The target is serine acetyltransferase from Bradyrhizobium cytisi.

Target sequence: MSTARTIVDADIARWQKVGETDKHGLGAAFFALTKKEEFRSVLYYRMPACRAFAWLMGRGAPALYLNTPNIGPGLYLQHGFATVVTAKSIGRNCLINQQVTIGYRGFDKAPHIGDNVSIRAGAKILGDVTIGDNSVIGAGAVVIRSVPPDCVVVGNPAVIVRRNGVKCREAL

Starting binder: MPDFFDYLAGLSPEELKKVYQFFQFRMFLIFKFMPDAFGGRPNAGYTAEEVRARIKELFGEDVDEEILEDLLEEYEQ

Predicted complex (target, then binder):
């Protein structure tokens, strides 16, 4: 099985599961292609040759920029408009909402995003920071320091309000 | 980097047939019933049922109903 098949099928499965459709396999892919402009953006990111058929398959999401060279399988973009995703890397099964900025803070200083990270609407993650696995970046949070795994951070500047499922309030 | 043709090369003949039908039906919708699918413009006054009947007439009994239904829901929007 090709590497393209493996990655794209994982995206399809994630979009089927999160999108709550009872369709499977290529049926789930066709449903997402037809109904979800953000899925079309992921597909065009994964398989740029498909952009030649965008006039037929439809446009991707408006003002959604996937400028990261290595995004792991299972990327889900819920309401992904006005979103810039410029990281060094992003792990598998991440969720990114609308109006999110992941980007540089200075020359060549961009984030590393772990696995299973949820980035809520309006969050900003800037600079050479690492977002640990399973962490949640709360809506509107401004993250300029690294976040440990299994944390929920909120606010500007962001602070940890949950670590390993336990409420807290800790500076980054 | 994964490529579209690498993805297609990994599909079974049955899966390829479904991909082919998806593109055929979408092509048909664009050129016959929605001159500008990217603009979201209204159809030419045909109902979804009339479109369905025409597709089945042209493409026969091998029409994948699941693919057709998804595309017709988009057509109605």

Every structure and every effect on binding described here is a computer prediction, presumably a reasonable guess but never a measurement.

What happens when the binder's Asp70, in helix 4, becomes Leu?

Result: The mutant comes out ahead in the prediction. Asp70 forms a salt bridge with the target's Lys23, whereas leucine lies against the target's Phe30, Phe31 and Thr34. Covering this largely nonpolar patch is probably worth more than the charge pair. The mutant becomes the incumbent, the best design so far and the base for further replacements.

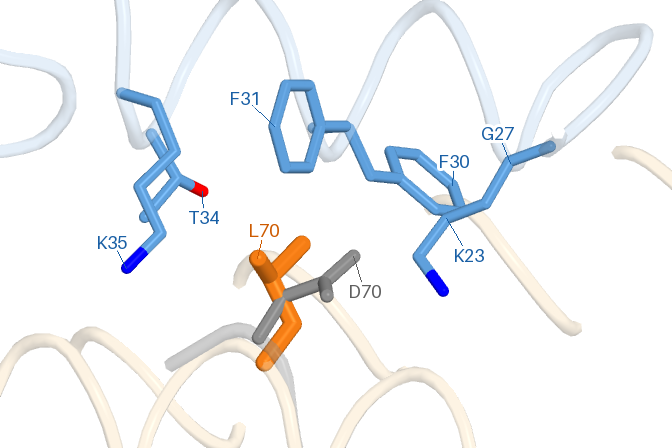
Asp70 to Leu, with the old side chain in gray, the new one in orange and target residues, including Lys23, Phe30, Phe31 and Thr34, in blue. Only one of the repeated predictions is pictured each time, with dashes for its possible hydrogen bonds; the text goes by what most predictions agree on, which may be fewer bonds.

How does the binder fare with Arg26 to Ile in helix 2 and Leu71 to Asn in helix 4?

Result: The calculation strongly disfavors the pair and cannot place the mutant reliably. Arg26 rests on the target's Leu56 and hydrogen-bonds to its backbone, which an isoleucine side chain cannot do. Leu71 only grazes the target's Thr34, though it might help hold the binder together. Either replacement could be responsible.

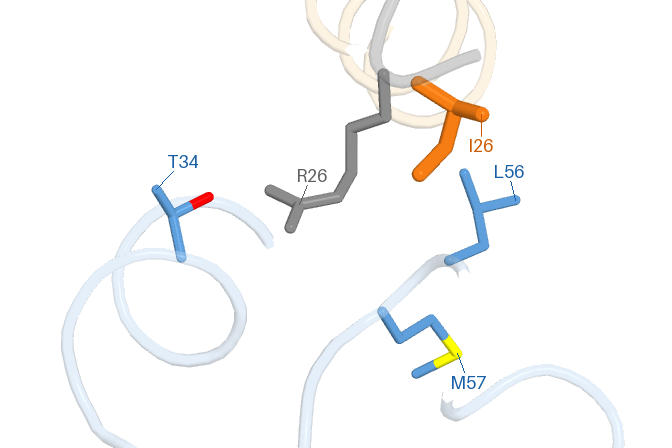
Arg26 to Ile near the target's Leu56 and Met57, with the mutant laid onto the earlier design's pose.

What about Leu11 to Glu, in the loop after helix 1, with Lys18 to Leu in helix 2?

Result: This mutant falls far behind in the prediction, with no dependable binding position. In the incumbent, Leu11 just brushes the target's Arg5, and Lys18 lies against the target's Phe30. Glutamate near arginine and leucine near phenylalanine both sound sensible, so the contacts do not explain the loss.

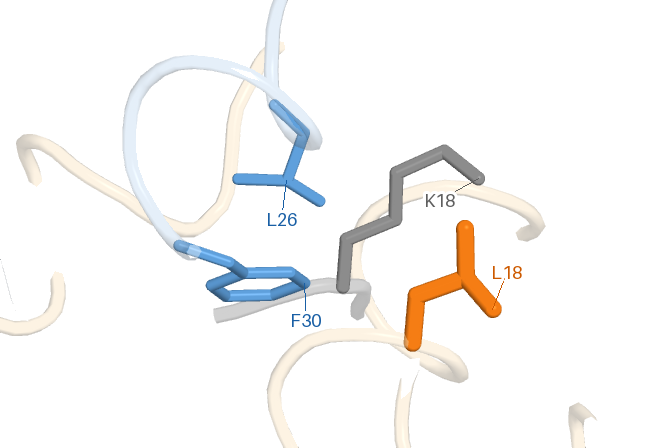
Lys18 to Leu beside the target's Leu26 and Phe30.

Can the binder's Phe22, in helix 2, be changed to Leu?

Result: The replacement is predicted to weaken binding greatly. Phe22 sits against the target's Phe30 and Leu33, and with leucine there is no trustworthy model of the complex. Leucine is also hydrophobic, but it is smaller and branched, and may not cover the surface that a flat ring does.

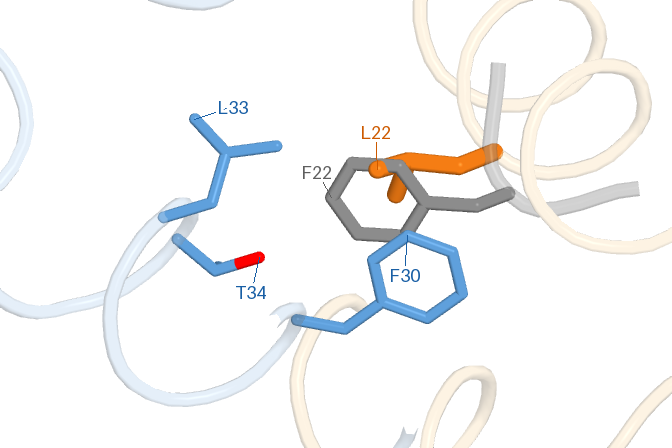
Phe22 to Leu beside the target's Phe30, Leu33 and Thr34.

And if Phe22 goes to Met?

Result: Methionine is heavily disfavored by the calculation, and the docking is again uncertain. Its longer, flexible chain does not rescue the fit against the target's Phe30 and Leu33. Together with the leucine mutant, this suggests that the site needs an aromatic ring.

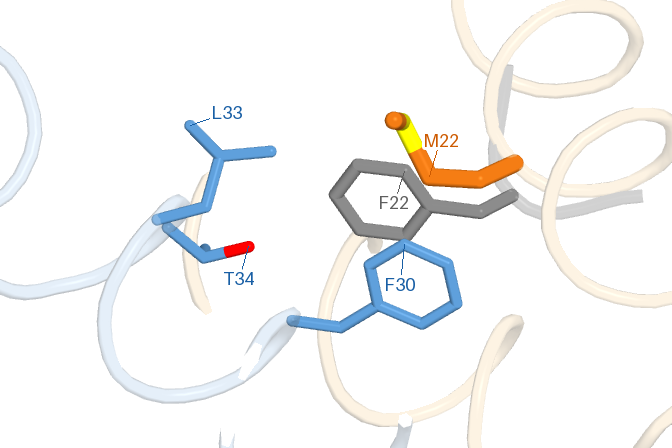
Phe22 to Met beside the target's Phe30, Leu33 and Thr34.

What does Lys18 to Phe do on its own?

Result: Predicted binding becomes much weaker, and no convincing arrangement emerges. Lysine can lay its slender hydrocarbon chain on the target's Phe30 while keeping its charged tip in water. Phenylalanine, like the leucine tried earlier, is uncharged and bulkier near the backbone, which may suit this spot poorly.

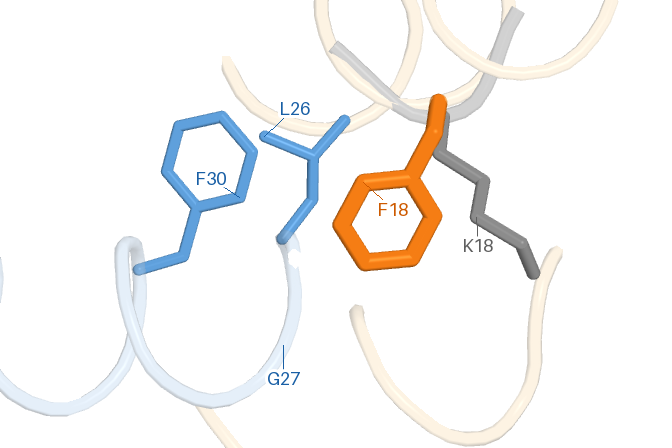
Lys18 to Phe beside the target's Leu26, Gly27 and Phe30.

What follows from Gly10 to Ser in helix 1 together with Phe28 to Ile in helix 2?

Result: The mutant comes out about level in the prediction, so the incumbent stays. Serine keeps Gly10's backbone hydrogen bond to the target's Arg5 and also leans on that residue. Position 28 has no consistent target contact either way. Elsewhere, the binder gains contacts with the target's Ala4 and Ile7, while losses include Tyr7's hydrogen bond to the target's Asp9. These shifts may cancel.

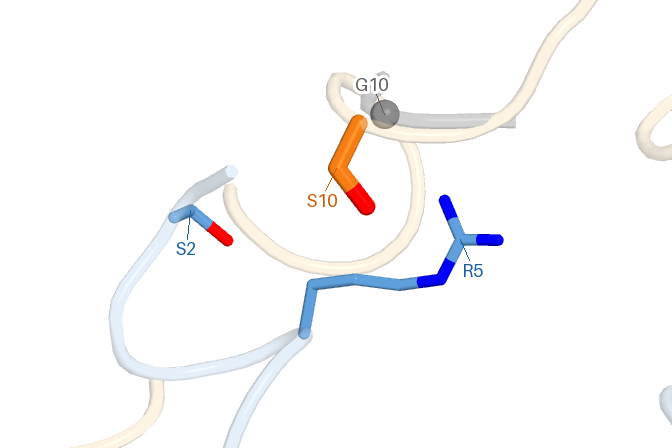
Gly10 to Ser near the target's Ser2 and Arg5.

How do two conservative loop replacements, Asp3 to Glu and Leu11 to Val, play out?

Result: The calculation disfavors them. Locally little changes: residue 3 still meets the target's Met47, and residue 11 still skims the target's Arg5. Farther off, the binder's Phe4 loses the target's Phe53, Arg26 no longer nestles against the target's Leu56, and Glu66 loses its salt bridge to the target's Lys23. A small shift in seating might be the cause, but neither replacement can be singled out.

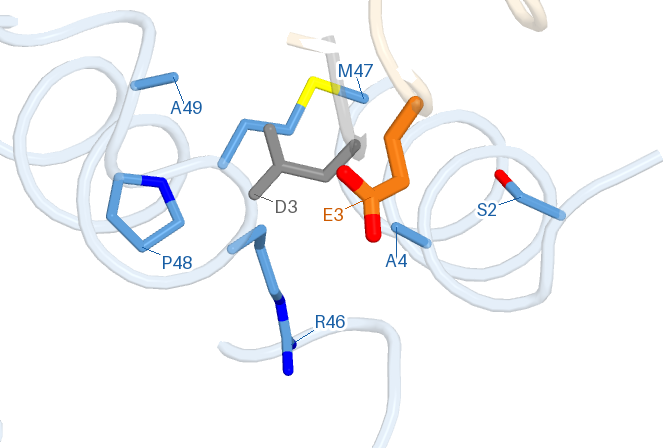
Asp3 to Glu near the target's Arg46, Met47 and Pro48.

What if Phe4 in helix 1 goes to Val while Phe22 goes to Tyr?

Result: The pair is predicted to strengthen binding, and both replacements enter the incumbent. Valine keeps Phe4's contacts with the target's Met47 and Cys50 but does not reach Phe53. Tyrosine retains a ring against the target's Phe30 and Leu33 and adds a hydrogen bond to Thr34. That is a plausible source of the gain, although neither replacement is tested alone. The Arg26 packing and Glu66 salt bridge lapse here too, so their loss need not mean a poorer design.

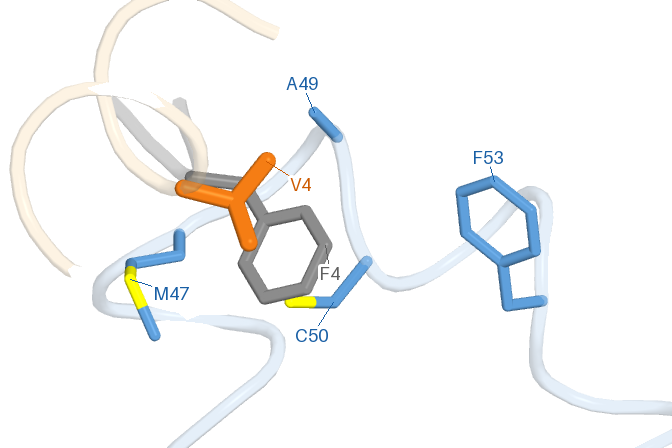
Phe4 to Val beside the target's Met47, Cys50 and Phe53.

What is the effect of Tyr7 to Met in helix 1?

Result: The mutant lands far behind in the prediction, which no longer settles on a credible complex. Tyr7 fits against the target's Arg5, Val8 and Met47 and hydrogen-bonds to Asp9. Methionine offers neither the ring nor the hydroxyl, so it probably gives up both shape and polar anchoring.

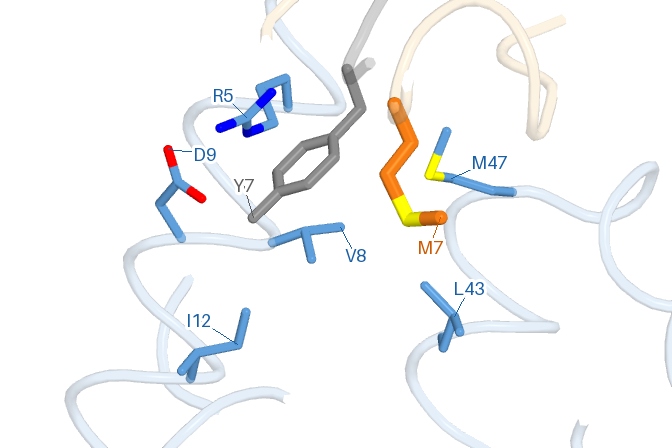
Tyr7 to Met among the target's Arg5, Val8, Asp9 and Met47.

Suppose Tyr7 to Met is combined with Phe23 to Asp in helix 2?

Result: This too is strongly disfavored by the calculation, with the binder's placement left in doubt. Phe23 lies on the target's Leu56 and Met57, an oily surface that should suit a charged aspartate badly. Since Met7 alone already causes a large drop, however, the mutant says little about position 23.

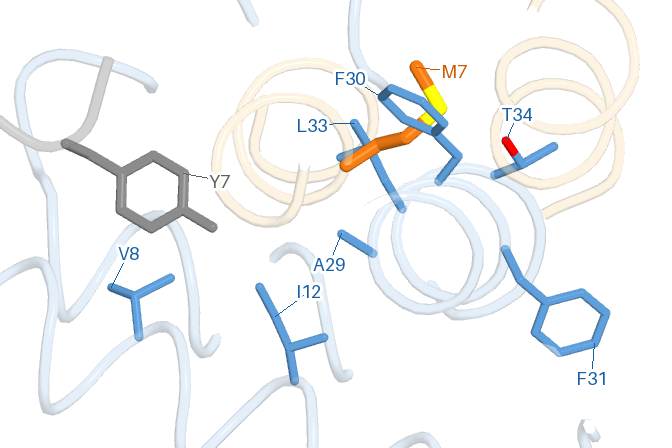
Tyr7 to Met, with the mutant laid onto the earlier design's pose and the target's Val8, Ile12, Phe30 and Leu33 among the residues drawn.

Where does Phe23 to Leu, with Ile67 to Tyr in helix 4, leave the design?

Result: Binding is predicted to weaken sharply. Yet Leu23 still meets the target's Leu56 and Met57, and Tyr67 keeps Ile67's contact with the target's Phe30 while also reaching Gly27. The binder's Glu74 does lose the target's Thr34 and its salt bridge to Lys35, perhaps because the larger tyrosine nudges helix 4. With new contacts appearing around helix 1, the size of the drop remains unexplained.

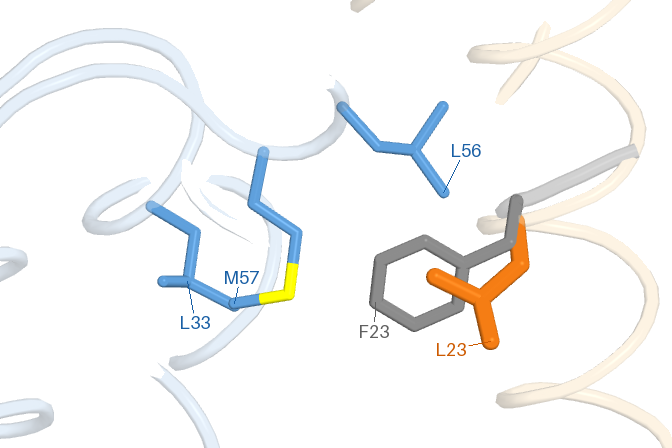
Phe23 to Leu beside the target's Leu33, Leu56 and Met57.

Does Ile30 to Lys, in helix 2, make a difference?

Result: The calculation shows no real preference, and the incumbent is kept. Ile30 rests on the target's Leu56, while lysine makes only glancing contact with the target's Trp55. The binder's Arg26 and Met27 pick up contacts on this same target helix, and Val4 loses the target's Met47. Position 30 seems peripheral enough to tolerate a charge.

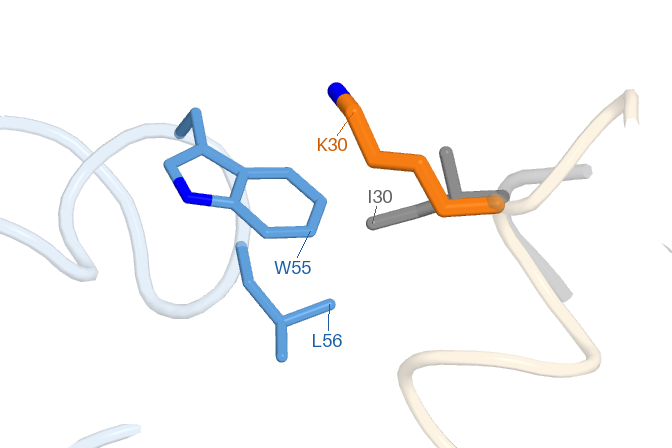
Ile30 to Lys beside the target's Trp55 and Leu56.

And Ile30 to Lys together with Pro2 to Leu, in the binder's N-terminal loop?

Result: This combination is favored by the calculation and becomes the incumbent. Pro2 has no lasting target contact, but Leu2 tucks against the target's Ala4, Ile7 and Arg46 and forms a backbone-to-backbone hydrogen bond with Arg46. Unlike proline, leucine has a backbone NH and more freedom to turn, which may help the tail settle. The binder's Met1 also reaches the target's Pro48. Lys30 stays on the fringe and is neutral alone, so the gain probably comes from Leu2.

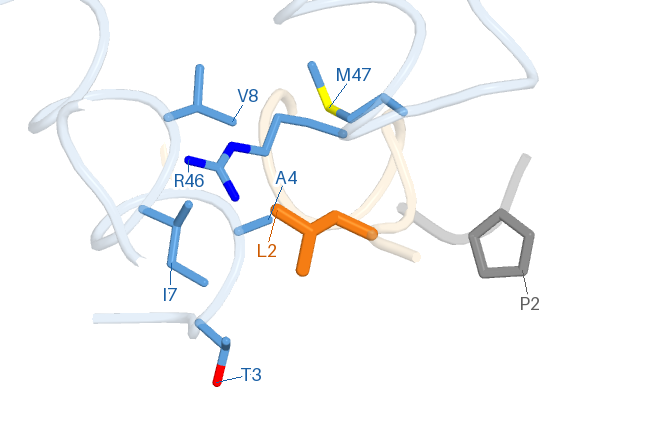
Pro2 to Leu near the target's Ala4, Ile7 and Arg46, with the old binder laid onto the new pose.

What comes of Leu2 to Phe alongside Glu66 to Lys in helix 4?

Result: The mutant finishes behind the incumbent in the prediction. Phe2 preserves leucine's contacts and backbone hydrogen bond, and adds the target's Thr3. Glu66 has by now regained its salt bridge to the target's Lys23, whereas Lys66 makes no stable target contact. Placing like charges together is the likelier cost, though a penalty from the larger ring cannot be excluded.

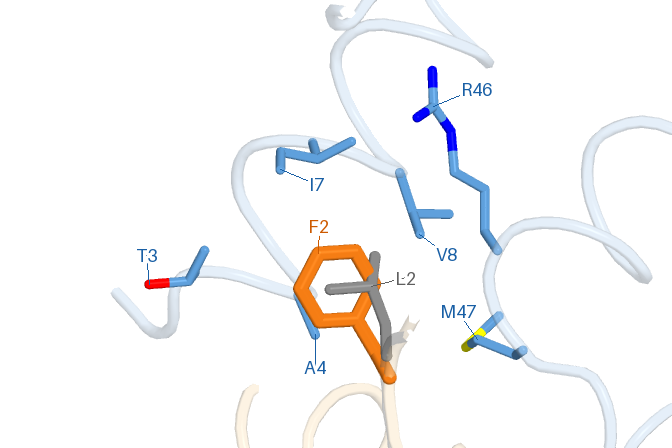
Leu2 to Phe near the target's Thr3, Ala4, Ile7 and Arg46.

The best design overall carries Pro2 to Leu, Phe4 to Val, Phe22 to Tyr, Ile30 to Lys and Asp70 to Leu. It comes out far ahead of the starting binder in the prediction, with a confidently modelled interface.

Final binder: MLDVFDYLAGLSPEELKKVYQYFQFRMFLKFKFMPDAFGGRPNAGYTAEEVRARIKELFGEDVDEEILELLLEEYEQ

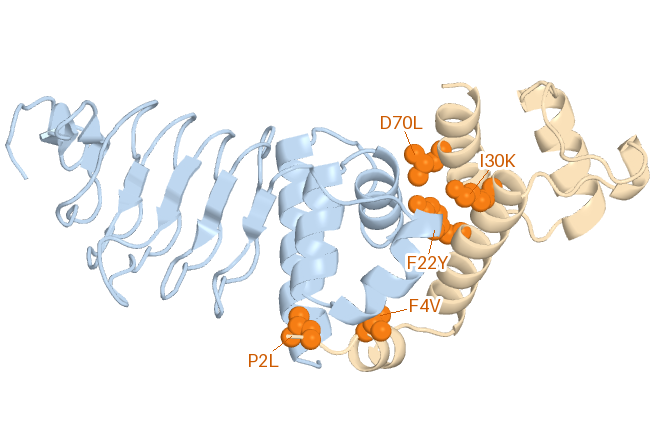
The whole final complex, with the target in pale blue, the binder in pale orange and the side chains that differ from the start as orange spheres.

Against this target, the predictions favor a binder that surrounds the target's Phe30 and its neighbors, using an aromatic ring at binder position 22, leucine at 70 and the slim, charged Lys18. Tyrosine at 22 can also hydrogen-bond to the target's Thr34. Near the target's N-terminus, they favor Tyr7, which combines a ring with a hydrogen bond to the target's Asp9, and a hydrophobic residue such as leucine at 2. Valine suffices at 4, and position 30 accepts lysine.

The favored models also keep the binder's Phe23, Arg26 and Met27 along the target's Trp55 to Met57, and acidic residues at 66, 73 and 74 facing the target's Lys23 and Lys35, although none of these is tested alone. The predictions argue most clearly against removing the ring at 7 or 22 and against phenylalanine at 18. More tentatively, they discourage a positive charge at 66, losing Arg26's hydrogen bond, and pairing a smaller residue at 23 with a bulkier one at 67.